Side-chain edits in a minibinder for SarR

The target is the HTH-type transcriptional regulator SarR from Staphylococcus aureus.

Target sequence: SKINDINDLVNATFQVKKFFRDTKKKFNLNYEEIYILNHILRSESNEISSKEIAKCSEFKPYYLTKALQKLKDLKLLSKKRSLQDERTVIVYVTDTQKANIQKLISELEEYIKN

Starting binder sequence: GPMSDEEVEDFAYNFFLEAADDPEVMRLLAYDDLSDEQAERFLRILARKLRRKLRGDEDAFYRVFKIIFDFTMPDGDFEAFYRSIQ

Predicted structure:
Amino acid sequence: SKINDINDLVNATFQVKKFFRDTKKKFNLNYEEIYILNHILRSESNEISSKEIAKCSEFKPYYLTKALQKLKDLKLLSKKRSLQDERTVIVYVTDTQKANIQKLISELEEYIKN
Amino acid sequence: GPMSDEEVEDFAYNFFLEAADDPEVMRLLAYDDLSDEQAERFLRILARKLRRKLRGDEDAFYRVFKIIFDFTMPDGDFEAFYRSIQ
Repeated sequence: SKINDINDLVNATFQVKKFFRDTKKKFNLNYEEIYILNHILRSESNEISSKEIAKCSEFKPYYLTKALQKLKDLKLLSKKRSLQDERTVIVYVTDTQKANIQKLISELEEYIKN
Repeated sequence: GPMSDEEVEDFAYNFFLEAADDPEVMRLLAYDDLSDEQAERFLRILARKLRRKLRGDEDAFYRVFKIIFDFTMPDGDFEAFYRSIQ
């Protein structure tokens, strides 16, 4: 929805704060983790560029690293070393993981009710 | 030859991802925010790991570690910190 004045901004901010508070309690996921999950679903690629996410978002890179590791520990994404260059870490999702992320995002979206 | 600026940046991002495999690193990242003291401890661990990975190439270390420092303490004094870990 459009935000045209301070009242709109305050109301929208409250809704956003409520969403993240409630989803943190229910799913133990925070803003950075949900951002990454949404990014994965909107991406055509199953490989995730941490550099691209860091540049497009405003989070500090170490929050990104923390969030990616938590999602890996939850088995929602994977890491491997590049066969071409062992210095390169590739973050990726399998088709099954992407389907699990879609299901999780759908559950999270139930908390966006007006 | 020396890494380009883009290669240095890519190296820093990949190093962060690799370092997350270390439980000592992840214990420090478990906090919601790092105090300055915690951030400096984290950076000292990363500096040690990065020096080993770069096999003593101090020019590469300086360039990559500057980016890692800015990721962690963007308002901090890099040159003072760099001197402290010489």

Every structure here, and every gain, loss or tie in binding, is computed rather than measured.

Q: Which better describes the binder with D to E at position 21: stronger than the starting sequence, or weaker?

A: Neither; it is predicted to bind about equally. In the binder's first helix, D21 forms a salt bridge with target K79. The longer E21 gives that up and only grazes target R81, which suggests the bridge is dispensable. The starting design remains the parent sequence, on which the next edit is made.

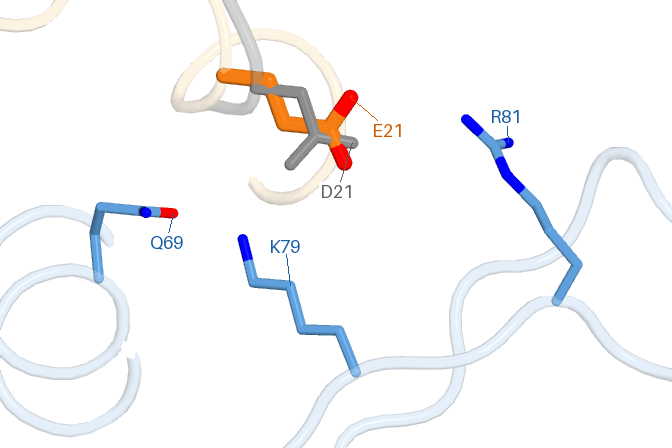
D to E at position 21, with the old side chain in gray, the new one in orange, and target Q69, K79 and R81 in blue. The close-ups each come from a single predicted structure, whose polar contacts are dashed; the description keeps to bonds found in a majority of the models.

Q: Would F to I at position 71 make the binder better?

A: Probably, yes. Both side chains rest against target P61 from the binder's fourth helix. With I71, binder F42 also reaches target Y62, and the backbone hydrogen bond from binder Y31 moves from target K66 to Y63. Removing the bulky ring may let the surfaces settle together. The edit is kept.

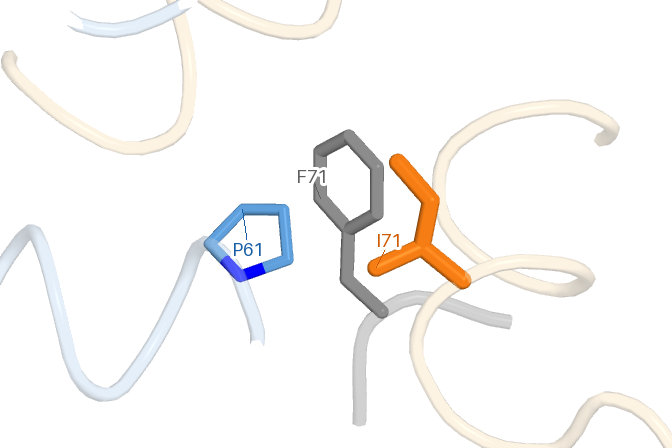
F to I at position 71, beside target P61.

Q: Is binding preserved, improved or reduced following I to S at position 71?

A: Improved, and by a large predicted margin. S71 still touches target P61 and adds a hydrogen bond to the backbone of target Y62. In the binder's first helix, E6 takes over from E9 in pairing with target K51, and Y13 bonds to the backbone of target F59. A small polar residue seems to suit this close approach to the target's main chain. S71 joins the parent sequence.

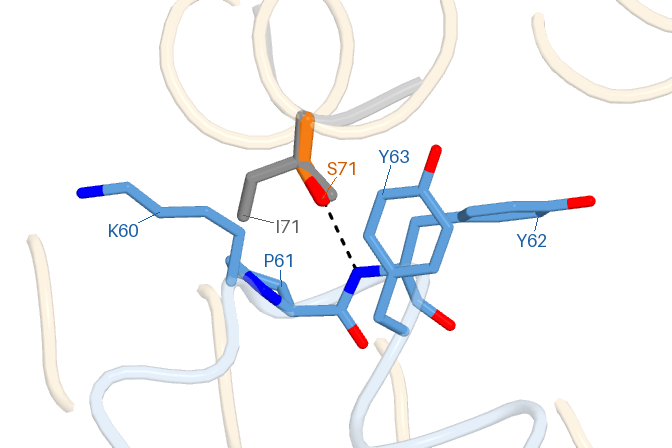
I to S at position 71, with the old binder laid onto the new pose, near target K60, P61, Y62 and Y63.

Q: Relative to the parent sequence, would T to V at position 72 be expected to raise or lower binding?

A: Raise it, most likely. This fourth-helix position lies against target Y62 before and after. Valine has nearly the shape of threonine, with a methyl in place of the hydroxyl, so it is plausibly a better partner for the aromatic ring. Binder S71 also settles against that tyrosine, and binder L29 reaches target T65. V72 is carried forward.

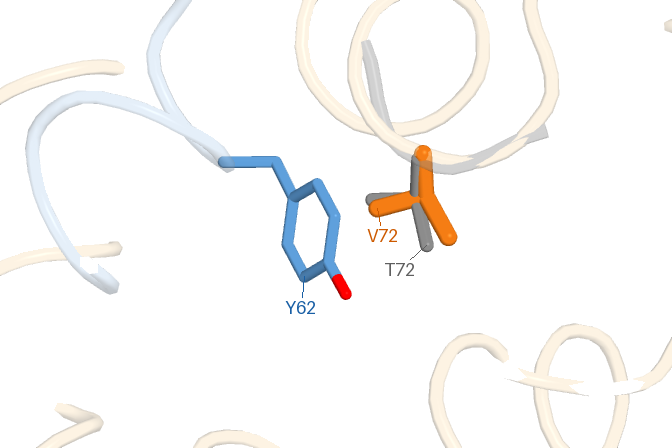
T to V at position 72, beside target Y62.

Q: What is the binding outcome of L to E at position 34?

A: A large predicted reduction. L34, in a binder loop, leans on target Y62, whereas E34 finds no lasting partner. Binder L29 also loses its packing against target T65, K66 and Q69. A charge in this nonpolar patch apparently unsettles its neighbours too. The parent sequence keeps L34.

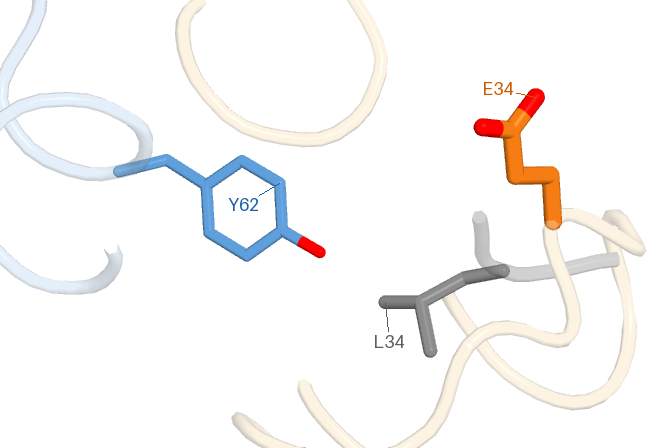
L to E at position 34, beside target Y62.

Q: Does E to D at position 18 help or hurt?

A: Neither, by the prediction. From the first helix, either acid makes a salt bridge with target R81, so the shorter reach appears sufficient. This step leaves the parent sequence unchanged.

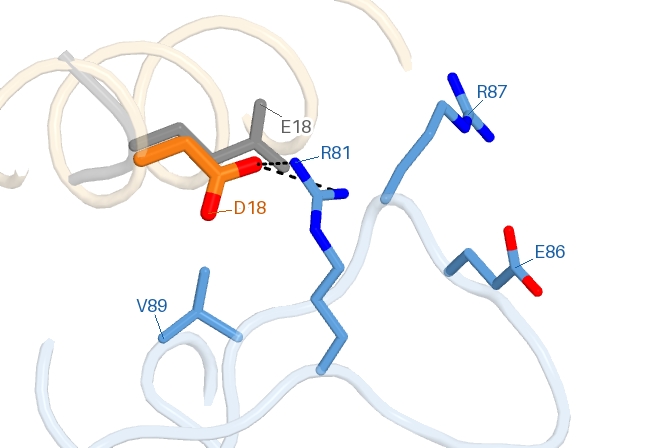
E to D at position 18, with target R81, E86, R87 and V89.

Q: With D to Q at position 10, is the binder stronger than the parent sequence, or weaker?

A: Neither; the modelled binding is about the same. D10, in the first helix, both touches target K51 and pairs with its charge. Neutral Q10 keeps the touch without the salt bridge, and binder E6 loses its bridge to the same lysine. These charge pairs may be worth little, as is common where water competes for them. D10 stays.

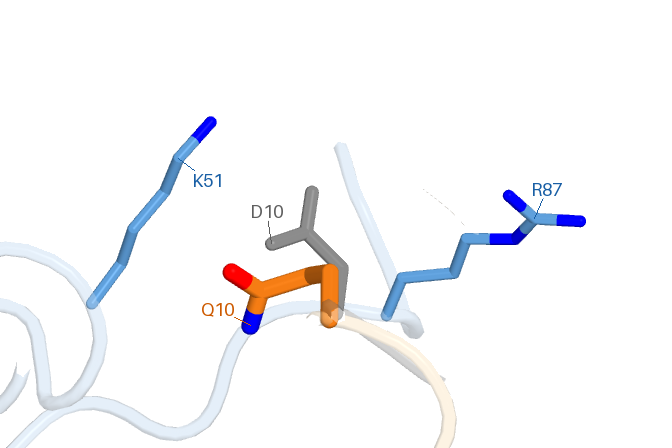
D to Q at position 10, with target K51 and R87.

Q: Would L to I at position 17 improve the binder?

A: Probably not; predicted binding looks unchanged. L17 sits in the first helix against target T65 and V89, and its backbone bonds to target K79. I17 keeps all of this and adds side-chain contact with target L68 and K79. Either hydrophobic shape seems to serve, and extra contacts need not mean a better design. L17 is retained.

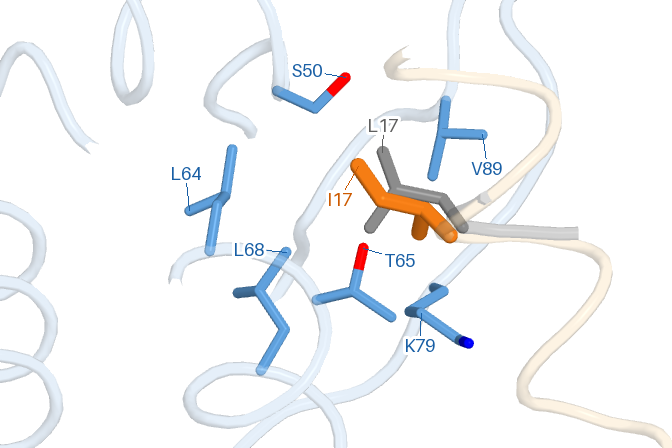
L to I at position 17, among target S50, L64, T65, L68, K79 and V89.

Q: After L to V at position 29, is binding preserved, improved or reduced?

A: Sharply reduced, in the prediction. From the second helix, L29 spans target Y62, T65, K66 and Q69, and its backbone bonds to that lysine. V29 keeps only a side-chain contact with target K66, and binder L34 comes away from target Y62. Valine is hydrophobic too, but probably too short to cover this surface. The edit is dropped.

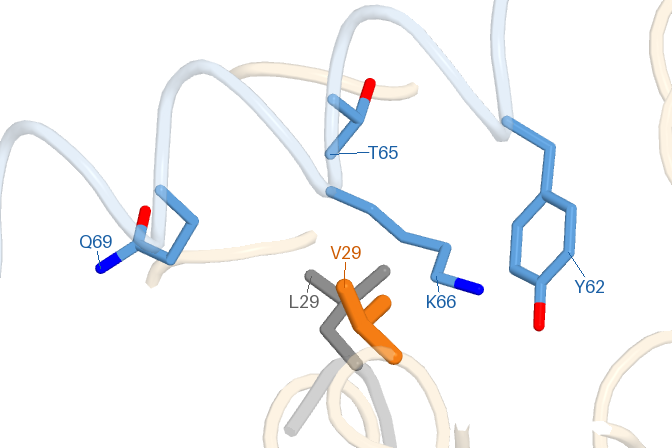
L to V at position 29, with target Y62, T65, K66 and Q69.

Q: Should we expect S to Y at position 71 to raise or lower binding?

A: Lower it, most likely, and by a lot. S71 nestles against target K60, P61 and Y62 and bonds to the Y62 backbone. With Y71 the binder cannot be placed reliably, so there are no new contacts to read. Crowding is a reasonable guess, since phenylalanine also fares worse here than smaller residues. S71 stays.

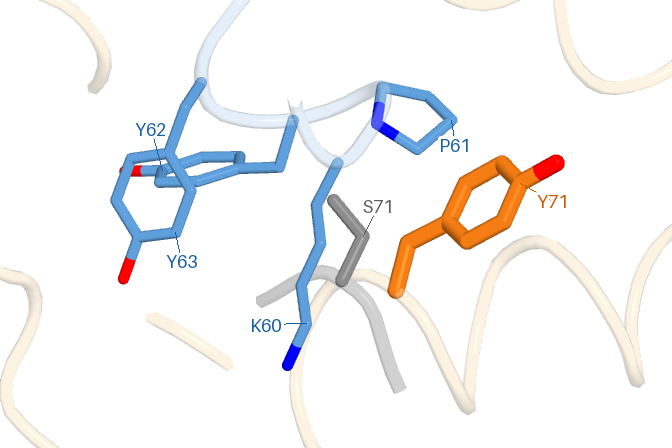
S to Y at position 71, with target K60, P61, Y62 and Y63.

Q: What does M to A at position 26 do to binding?

A: It brings a slight predicted improvement. M26, in the second helix, only brushes target Q69 and D73, and A26 keeps just the faint contact with that glutamine. The contacts do not explain the gain. A26 enters the parent sequence.

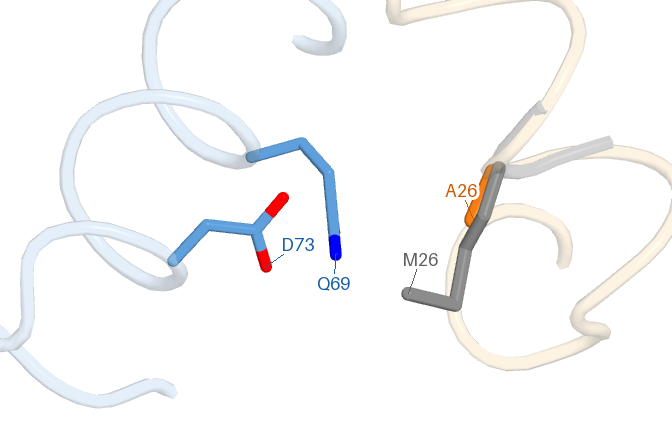
M to A at position 26, with target Q69 and D73.

Q: Does F to M at position 16 help or hurt?

A: Neither, as computed. Both side chains reach from the first helix to target P61, Y62 and T65. Flexible, nonpolar methionine covers the same patch, which suggests that hydrophobic bulk matters more here than an aromatic ring. The parent sequence keeps F16.

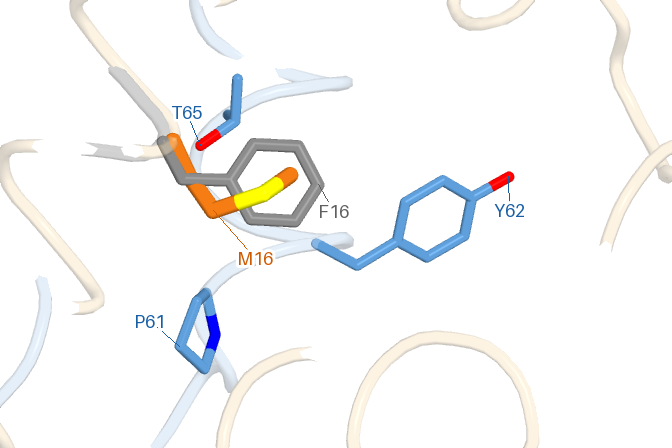
F to M at position 16, with target P61, Y62 and T65.

Q: Does S to D at position 71 give a stronger binder than the parent sequence, or a weaker one?

A: A weaker one is predicted. D71 still meets target K60 and Y62 and bonds to the Y62 backbone, but it loses serine's contact with target P61. Farther off, binder N14 loses its hydrogen bond to the backbone of target R87. Bonding at position 71 is apparently not enough, and aspartate's extra size or charge may be hard to accommodate. The edit is set aside.

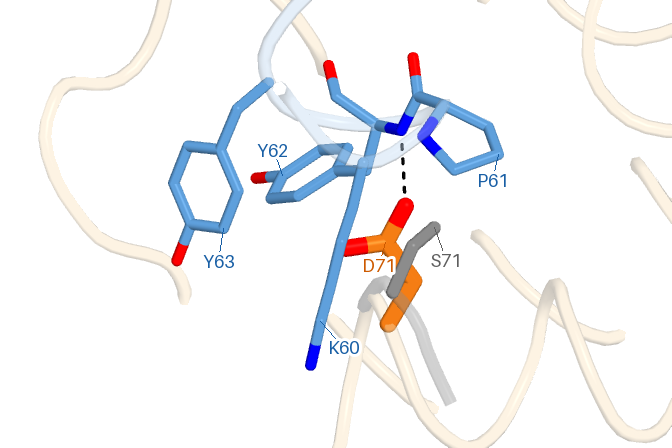
S to D at position 71, with target K60, P61, Y62 and Y63.

Q: Would A to Y at position 20 make the binder better?

A: Probably not; it looks far worse in the prediction. A20, in the first helix, lies just within reach of target T65, Q69 and K79. Y20 presses against them all and hydrogen-bonds to the lysine, but binder N14 loses its bonds to the backbone of target R87 and V89. The large ring may win its own contacts by nudging the helix out of position. A20 remains.

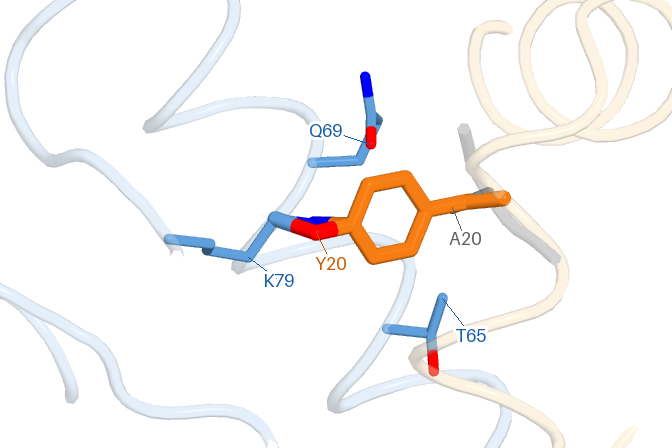
A to Y at position 20, with target T65, Q69 and K79.

Q: Is binding preserved, improved or reduced following D to Y at position 10?

A: Slightly reduced, as modelled. Y10 lies along target K51 and K55 without the salt bridge that D10 makes. Glutamine loses that bridge at no evident cost, so charge alone is an unlikely cause. The small penalty may come from shifts elsewhere, such as binder L34 leaving target Y62. This step does not change the parent sequence.

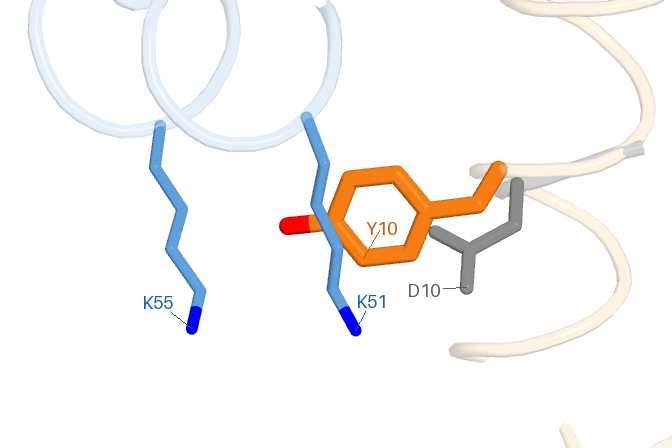
D to Y at position 10, with target K51 and K55.

The best design overall carries M to A at position 26, F to S at position 71 (by way of I), and T to V at position 72. It is predicted to bind far better than the start, and its interface is modelled with confidence.

Final binder sequence: GPMSDEEVEDFAYNFFLEAADDPEVARLLAYDDLSDEQAERFLRILARKLRRKLRGDEDAFYRVFKIIFDSVMPDGDFEAFYRSIQ

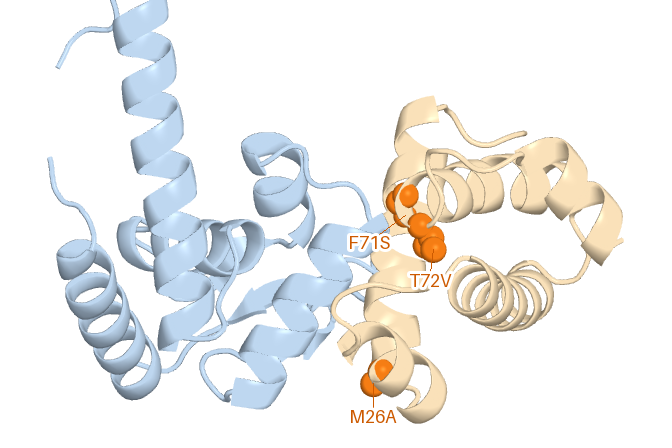
The whole final complex, with the target in pale blue, the binder in pale orange, and the side chains that differ from the start as orange spheres.

What, then, does SarR want from a binder? The predictions favor a close, largely nonpolar fit around target P61 and Y62, supplied by binder F16, L29, L34, F42, I67 and V72. They prefer leucine at positions 29 and 34 and valine over threonine at 72, while 16 accepts phenylalanine or methionine. At binder position 71 they favor serine, which is small, uncharged and able to bond to the target's backbone.

Along the binder's first helix, Y13 and N14 also bond to the target's backbone, though no step tests them directly. Position 17 takes leucine or isoleucine, and the acids at 10, 18 and 21 each tolerate a conservative edit. Alanine is favored at 20 and, slightly, at 26. The predictions argue against shortening L29, putting a negative charge at 34 or 71, and placing a large ring at 20 or 71.